# Mutating an antibody Fv against a GYD domain-containing protein

The target is a GYD domain-containing protein from Rhodospirillaceae: MSKYVFIAKYSIDAIKGMISSPQDRKDAIGKLLSAAGMSMTDCFFSPSSARVVLIAEGPAKARDALVMMIMASGSFDLDSEVIDIVDSDEFIDCMKQAGQLVSAYKAAGQ

The starting Fv, numbered sequentially along its heavy (H:) and light (L:) chains: VH: QVQLVQSGAEVKKPGASVKVSCKASGYNFTDGQIHWVRQAPGQGLEWMGWIRPAVGYTNYAQKFQGRVTMTRDTSISTAYMELSRLRSDDTAVYYCARELVIFSDSGFITDVYWGQGTLVTVSS VL: DIQMTQSPSSLSASVGDRVTITCRASQSIFGLLNWYQQKPGKAPKLLIYAASKLQSGVPSRFSGSGSGTDFTLTISSLQPEDFATYYCQQTQTPRYTFGQGTKVEIK

Here is the predicted structure of the unmutated complex.
């Protein structure tokens, strides 16, 4: 099960809508993720930058389907970002594997 | 009017399998999810899993992984739950339930419609 | 999987009493909690979704509150038809989980 950070910037129209009808969006976002086969870890909002920061986990297929739905919604700027993340133990393993590849490639390039 | 009608009661021996059906009417069967929930006599509700009828995708409770199979036939608006390698503690009423979720700018609305339940008795 | 723990397991109350049932999640489920009522021999009935939203047709004496890990179902004035078992259910993860139930007996 993979983990992600979603950083999405609200469109101007979405911001106008939120100002005219304020509501707690966290539960709706969490429910949408659950319906998509993902689990929300947490959700934060940045008023100063008009962004939502969403931490979630789930299969890559579910992540991709959710991203396509979000893009089609019209509520977000198209330059929103999805970042694959790992915890520190996983990161150590990634760096060990990368070191093996660097050594192998260097040997071939010499 | 949303309606879920389940197949009739079954008596099985340990080691057998059972397949319970859930026929839906009064809505578009491919919308939402069908959940399966069981309840042993005198016990609480136990969630078994769901199926999305539109695509056939499933998600099972860890306890039932490897023993449960959820399927559907969209041409007759029917969901199925099959439980294999039955044992006496699988004796329960098995429910299907349709979860409807409607998302909007103001959050979401949900409703859940239940079948009448199917008693499965596993005895030696 | 998220474990849901209800308190108390059972209670007895008189008609007109205020009844409070609690539900605790093993981790944050935000506000993604349902409350169900079940009478003997019947399928469960959804009372409350999203922790506090009353389902259509449910009497206003039922209310829900909480977020994160701690949730409460309140019946403001218990009626004879409220004799039932009540279940919480988290819907935050794709694998839903019920609490073990709280049986309400009228005495």
């Amino acid at each position: 099960m993979s983990k992600y950070v979603f950083i999405a910037k609200y469109s101007i129209d979405a911001i106008k809508g939120m100002i005219s009808s304020p509501q707690d969006r966290k539960d709706a976002i969490g429910k949408l993720l659950s319906a998509a086969g993902m689990s929300m870890t947490d959700c934060f909002f940045s008023p100063s930058s008009a962004r939502v920061v969403l931490i979630a986990e789930g299969p890559a297929k579910a992540r991709d389907a959710l991203v396509m739905m979000i893009m089609a919604s019209g509520s977000f700027d198209l330059d929103s970002e999805v970042i694959d993340i790992v915890d520190s133990d996983e990161f150590i393993d990634c760096m060990k594997q990368a070191g093996q590849l660097v050594s192998a490639y260097k040997a071939a390039g010499q | 009017q949303v309606q879920l009608v389940q197949s009739g009661a079954e008596v099985k021996k340990p080691g057998a399998s059972v397949k319970v059906s859930c026929k839906a009417s009064g809505y578009n069967f491919t919308d939402g999810q069908i959940h399966w929930v069981r309840q042993a006599p005198g016990q609480g509700l136990e969630w078994m899993g769901w199926i999305r009828p539109a695509v056939g995708y499933t998600n099972y409770a860890q306890k039932f992984q490897g023993r449960v199979t959820m399927t559907r036939d969209t041409s007759i608006s029917t969901a199925y739950m099959e439980l294999s390698r039955l044992r006496s503690d699988d004796t329960a009423v098995y429910y299907c339930a349709r979860e409807l979720v409607i998302f909007s700018d103001s959050g979401f609305i949900t409703d859940v419609y239940w079948g009448q339940g199917t008693l499965v008795t596993v005895s030696s | 999987d998220i474990q849901m723990t209800q308190s108390p397991s059972s209670l007895s109350a008189s008609v007109g009493d205020r009844v409070t049932i609690t539900c605790r999640a093993s981790q944050s489920i935000f506000g993604l909690l349902n409350w169900y009522q079940q009478k003997p021999g019947k399928a469960p009935k959804l009372l409350i979704y999203a922790a506090s939203k009353l389902q259509s047709g449910v009497p206003s004496r039922f209310s829900g509150s909480g977020s994160g890990t701690d949730f409460t179902l309140t019946i403001s004035s218990l009626q004879p038809e409220d004799f039932a078992t009540y279940y919480c259910q988290q819907t935050q993860t794709p694998r839903y989980t019920f609490g073990q139930g709280t049986k309400v007996e009228i005495k």

All structures and binding effects here are model predictions, and experiments might show something different.

## H:Phe103Asn

The candidate with asparagine in place of H:Phe103 is predicted to be a far worse binder than the starting design. In CDR-H3, the phenylalanine lies against Lys31 and Leu32 of a target helix. The mutant cannot be placed reliably, plausibly because a small polar amide covers that hydrocarbon surface poorly.

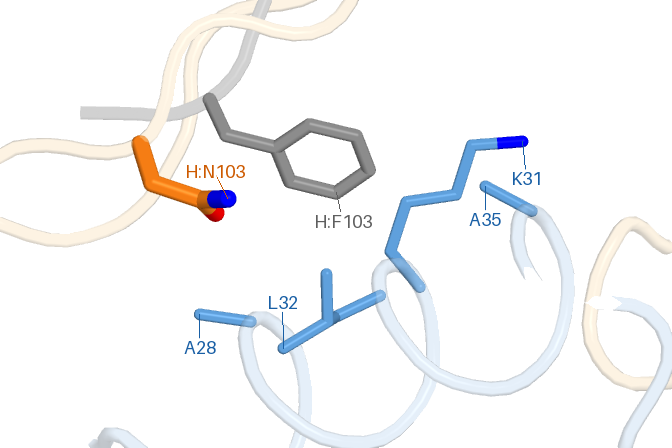
Asparagine in place of H:Phe103 near target Lys31 and Leu32, with the old side chain gray, the new one orange and target residues blue. These views use one predicted model apiece and draw its polar contacts as dashes; the text follows the consensus of the predictions, so the two can differ.

## H:Glu99Trp and L:Tyr96Arg

Modeling suggests that tryptophan in place of H:Glu99, with arginine in place of L:Tyr96, greatly loosens binding. Both original residues hold target Lys31, the glutamate by a salt bridge and the tyrosine by a hydrogen bond. No dependable complex emerges. Removing a negative charge and adding a positive one probably makes the site inhospitable to lysine.

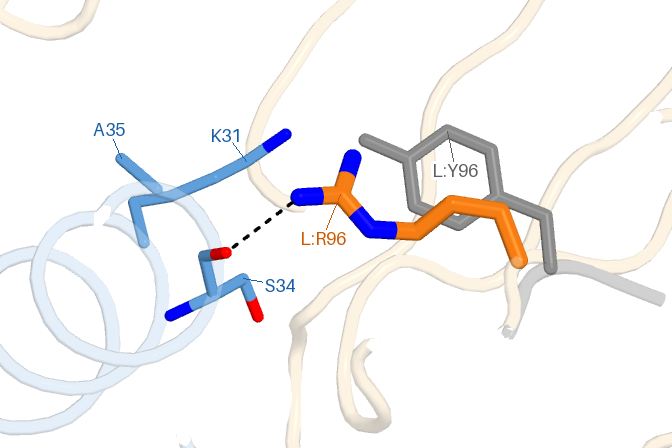
Arginine in place of L:Tyr96, with target Lys31, Ser34 and Ala35.

## H:Phe103Tyr and L:Thr91Leu

With tyrosine in place of H:Phe103 and leucine in place of L:Thr91, predicted engagement of the target is much worse. The mutations add a hydroxyl to the ring beside target Leu32 and enlarge a CDR-L3 residue whose backbone hydrogen-bonds to target Ser34. The binding geometry becomes uncertain, and either change could be responsible.

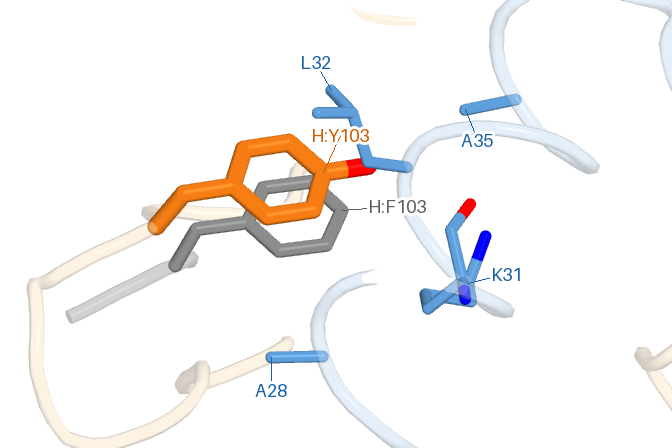
Tyrosine in place of H:Phe103, with target Ala28, Lys31, Leu32 and Ala35.

## H:Phe108Trp and L:Gly31Pro

Tryptophan in place of H:Phe108, paired with proline in place of L:Gly31, falls far below the starting design in predicted binding. The phenylalanine rests on target Asp27, Ala28 and Lys31, while the glycine backbone hydrogen-bonds to Asp27. The model finds no convincing arrangement. Proline lacks an amide hydrogen and restricts the backbone, so it may disrupt that bond, though its effect is not isolated.

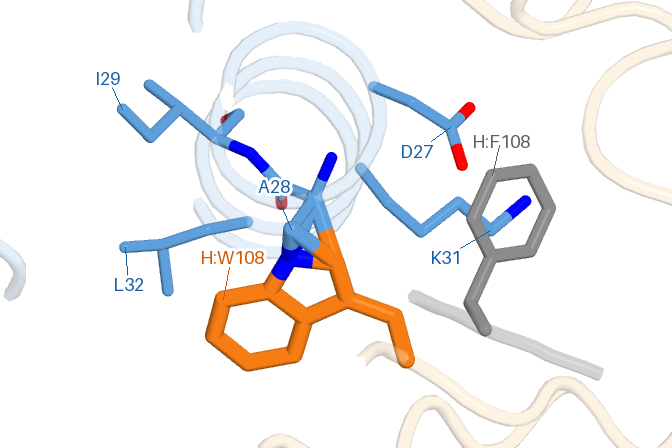
Tryptophan in place of H:Phe108, with target Asp27, Ala28 and Lys31.

## H:Tyr57Trp and L:Arg95Tyr

Given tryptophan in place of H:Tyr57 and tyrosine in place of L:Arg95, the Fv is expected to bind more strongly. Neither original residue makes a lasting target contact. The larger ring in CDR-H2 now reaches target Lys61 and Ala65, the new tyrosine grazes Met1, and L:Pro94 gains contact with Ser39. Added packing may explain the gain, and both mutations carry forward in the best design so far.

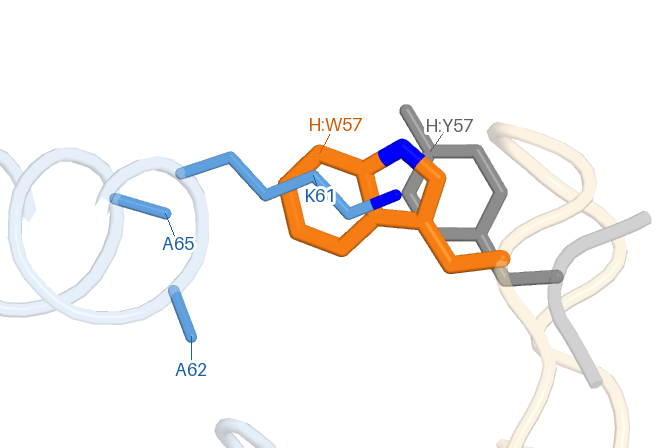
Tryptophan in place of H:Tyr57, with target Lys61, Ala62 and Ala65.

## H:Phe108Gln and L:Leu32Ile

Glutamine in place of H:Phe108, with isoleucine in place of L:Leu32, is predicted to be strongly affinity-lowering against the best design so far. The original side chains both cover target Asp27 and Lys31, and the leucine also meets Gly30. The candidate has no trustworthy placement. Losing the ring or moving the aliphatic branch toward the backbone could spoil the fit.

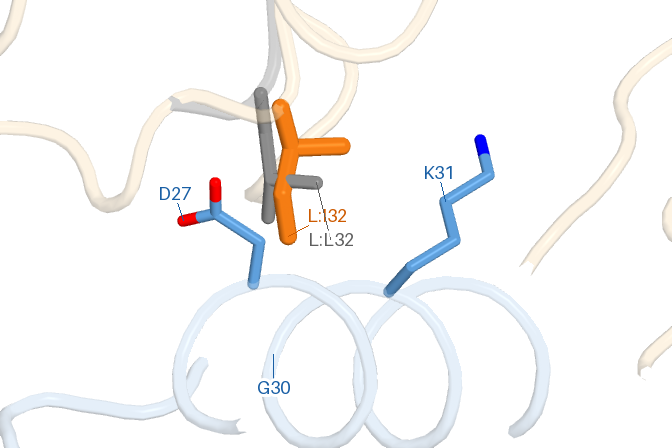
Isoleucine in place of L:Leu32, laid onto the earlier design's pose, with target Asp27, Gly30 and Lys31.

## L:Pro94Leu

The candidate with leucine in place of L:Pro94 is a far worse binder in the model. Proline fits against target Gly37, Met38 and Ser39, where a loop leads into a strand. With leucine the complex is poorly defined, suggesting that this spot prefers a compact residue that also stiffens CDR-L3.

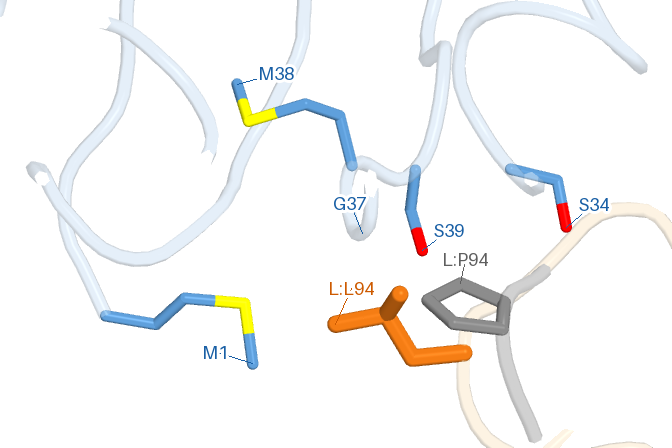
Leucine in place of L:Pro94, with target Gly37, Met38 and Ser39.

## H:Asn59Thr and H:Phe108Trp

The modeled complex suggests that threonine in place of H:Asn59, with tryptophan in place of H:Phe108, leaves binding about unchanged. Neither residue at H:59 consistently touches the target, and tryptophan covers the same residues as phenylalanine. Elsewhere, H:Arg52 loses its hydrogen bond to target Ala35, and L:Leu32 loses contact with Asp27.

The pair is not kept. Still, tryptophan can fit here, which casts suspicion on L:Pro31 in the earlier pairing, although the background differs.

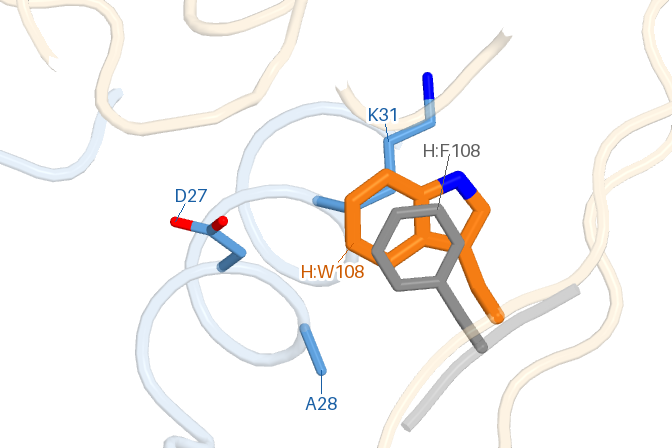
Tryptophan in place of H:Phe108, with target Asp27, Ala28 and Lys31.

## H:Phe103Glu

With glutamate in place of H:Phe103, the target is predicted to be engaged far less well. No reliable complex forms, despite the nearby positive charge of target Lys31. As with asparagine, the likely cost is the lost nonpolar cover over Leu32 and the lysine's hydrocarbon stem.

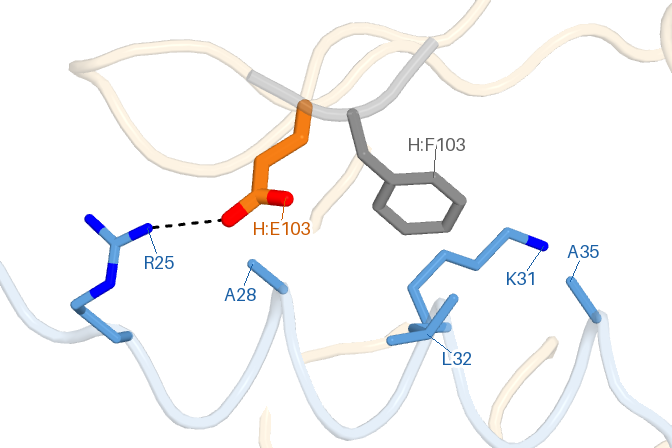
Glutamate in place of H:Phe103, with target Arg25, Lys31 and Leu32.

## L:Tyr96Thr

Threonine in place of L:Tyr96 underperforms the best design so far in predicted binding. The hydrogen bond to target Lys31 disappears, as does the one from the L:Thr93 backbone to Ser34. Threonine retains a hydroxyl but is apparently too short to deliver it to the lysine.

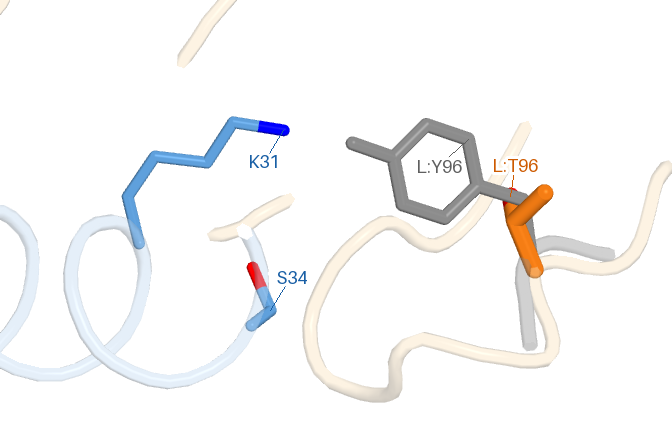
Threonine in place of L:Tyr96, with target Lys31 and Ser34.

## H:Phe108Met and L:Tyr96Leu

If methionine goes in place of H:Phe108 and leucine in place of L:Tyr96, the Fv is expected to bind much less strongly. Both mutations remove rings that contact target Lys31, and leucine cannot supply the tyrosine's hydrogen bond. The model settles on no credible complex, so hydrophobicity alone seems insufficient for this pair.

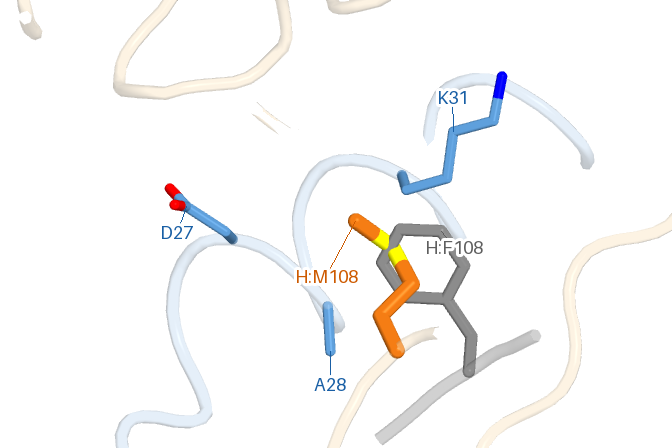
Methionine in place of H:Phe108, with target Asp27, Ala28 and Lys31.

## L:Gln92Lys

Lysine in place of L:Gln92 is predicted to be affinity-enhancing. Both residues hydrogen-bond to the backbone of Met40 in a target strand, so the contacts do not explain the difference. Lysine's charged amino group may simply be a better partner for a backbone carbonyl. The mutation joins the best design so far.

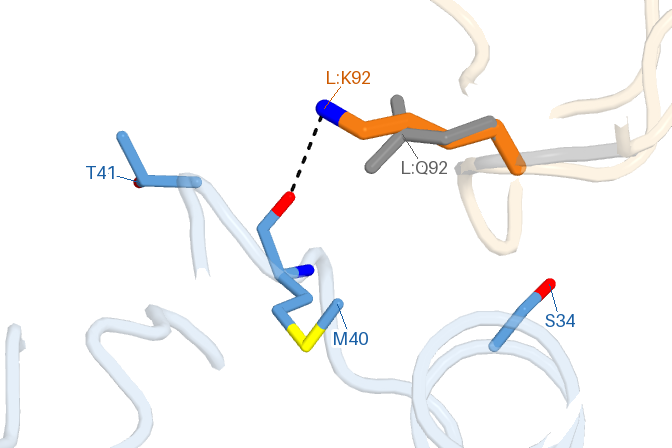
Lysine in place of L:Gln92, with target Ser34, Met40 and Thr41.

## H:Phe108Leu and L:Gly31Val

The candidate with leucine in place of H:Phe108 and valine in place of L:Gly31 is computed to be a far worse binder. It gives up the ring against target Ala28 and Lys31 and adds bulk where the CDR-L1 backbone meets Asp27. Its placement is unresolved, and either lost packing or crowding could be the cause.

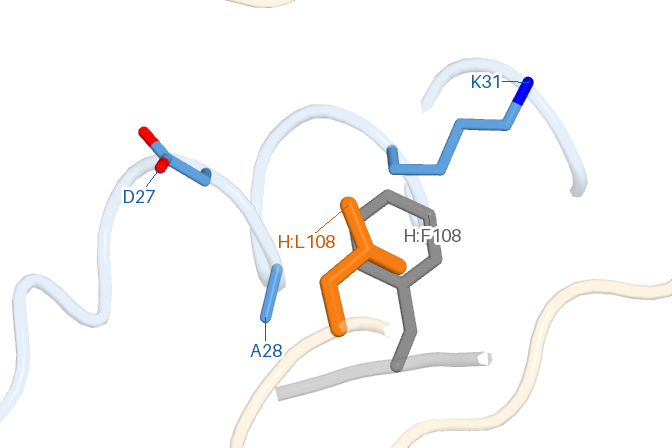
Leucine in place of H:Phe108, with target Asp27, Ala28 and Lys31.

## H:Arg52Met and H:Ser106Gly

Modeling suggests that methionine in place of H:Arg52, with glycine in place of H:Ser106, tightens binding. Arginine's hydrogen bond to the target Ala35 backbone gives way to methionine packing against Ala36, a natural nonpolar match. Serine brushes target Gln23 and Arg25, while glycine also skims Asp24 and Ala28.

Next door, H:Asp105 exchanges its backbone hydrogen bond to target Arg25 for a salt bridge, perhaps helped by glycine's flexibility. The two contributions cannot be separated, and both mutations carry forward.

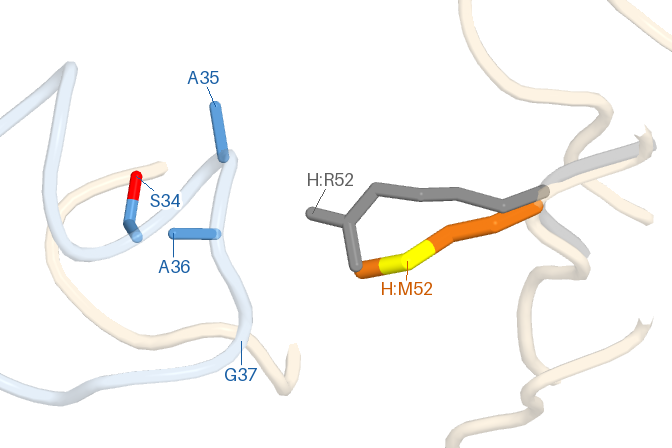
Methionine in place of H:Arg52, with target Ala35, Ala36 and Gly37.

## L:Phe30Gln

With glutamine in place of L:Phe30, predicted engagement is worse than for the best design so far. The CDR-L1 ring spans target Lys26 and Met40. Glutamine still leans on Lys26 and hydrogen-bonds to its backbone and to Asp27, but loses Met40. The new bonds, which must compete with water, apparently do not repay the lost packing.

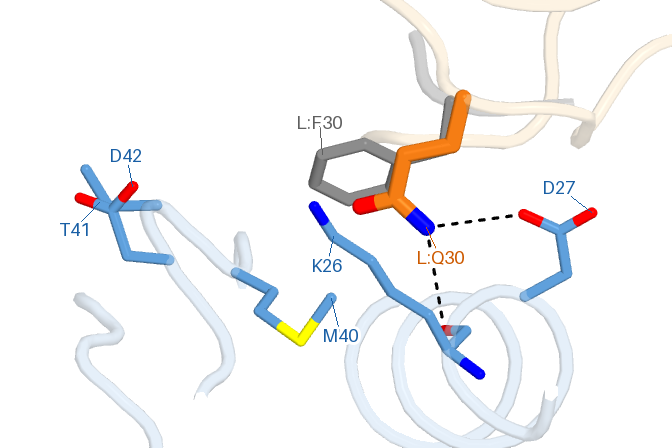
Glutamine in place of L:Phe30, with target Lys26, Asp27 and Met40.

## H:Phe103Tyr and L:Pro94Val

Tyrosine in place of H:Phe103, together with valine in place of L:Pro94, trails the best design so far in predicted binding. Tyrosine keeps the packing on target Lys31 and Leu32 and hydrogen-bonds to their backbones, but loses Ala35. Valine still meets target Gly37 and Met38, while a backbone hydrogen bond replaces the packing on Ser39. Burying a hydroxyl or loosening CDR-L3 might outweigh the added bonds, and neither mutation is kept.

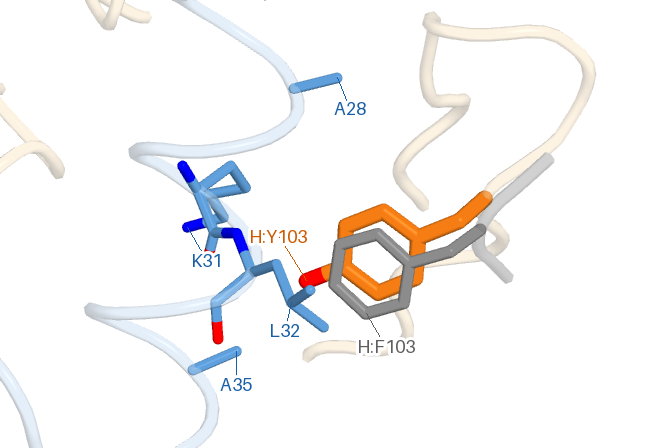
Tyrosine in place of H:Phe103, with target Ala28, Lys31, Leu32 and Ala35.

## What this target wants from a binder

The best design overall carries H:Arg52Met, H:Tyr57Trp, H:Ser106Gly, L:Gln92Lys and L:Arg95Tyr. It is predicted to bind far better than the starting design, with moderate confidence in the modeled interface.

Its sequence: VH: QVQLVQSGAEVKKPGASVKVSCKASGYNFTDGQIHWVRQAPGQGLEWMGWIMPAVGWTNYAQKFQGRVTMTRDTSISTAYMELSRLRSDDTAVYYCARELVIFSDGGFITDVYWGQGTLVTVSS VL: DIQMTQSPSSLSASVGDRVTITCRASQSIFGLLNWYQQKPGKAPKLLIYAASKLQSGVPSRFSGSGSGTDFTLTISSLQPEDFATYYCQQTKTPYYTFGQGTKVEIK

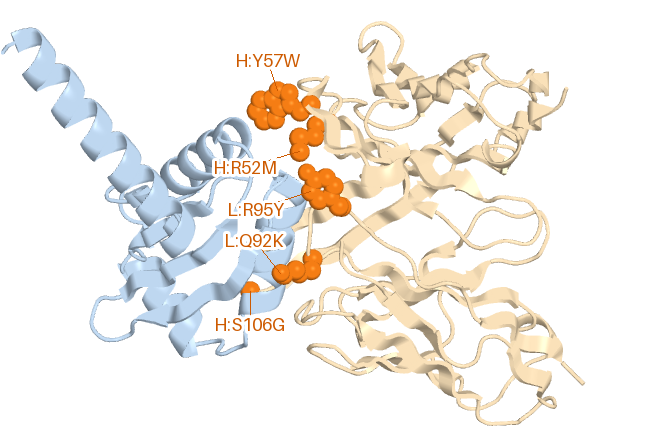
The whole final complex, with the target pale blue, the binder pale orange and side chains that differ from the start as orange spheres.

The predictions favor enclosing target Lys31. H:Glu99 supplies a negative charge, L:Tyr96 and L:Thr91 supply hydrogen bonds, and H:Val101, H:Phe103, H:Phe108 and L:Leu32 provide nonpolar cover. Phenylalanine is preferred at H:103, and only aromatic residues give a credible complex at H:108, though every mutation there has a partner.

Around this core, the models favor L:Phe30 against target Lys26 and Met40, glycine at L:31 beside Asp27, and proline at L:94 against Gly37 to Ser39. Predicted gains come from lysine at L:92 and from two pairs: H:Trp57 with L:Tyr95, which extends packing to target Lys61, and H:Met52 with H:Gly106, which adds packing on Ala36 and a salt bridge from H:Asp105 to Arg25.

The predictions argue against stripping Lys31 of its partners, crowding close backbone contacts, or trading aromatic packing for extra hydrogen bonds.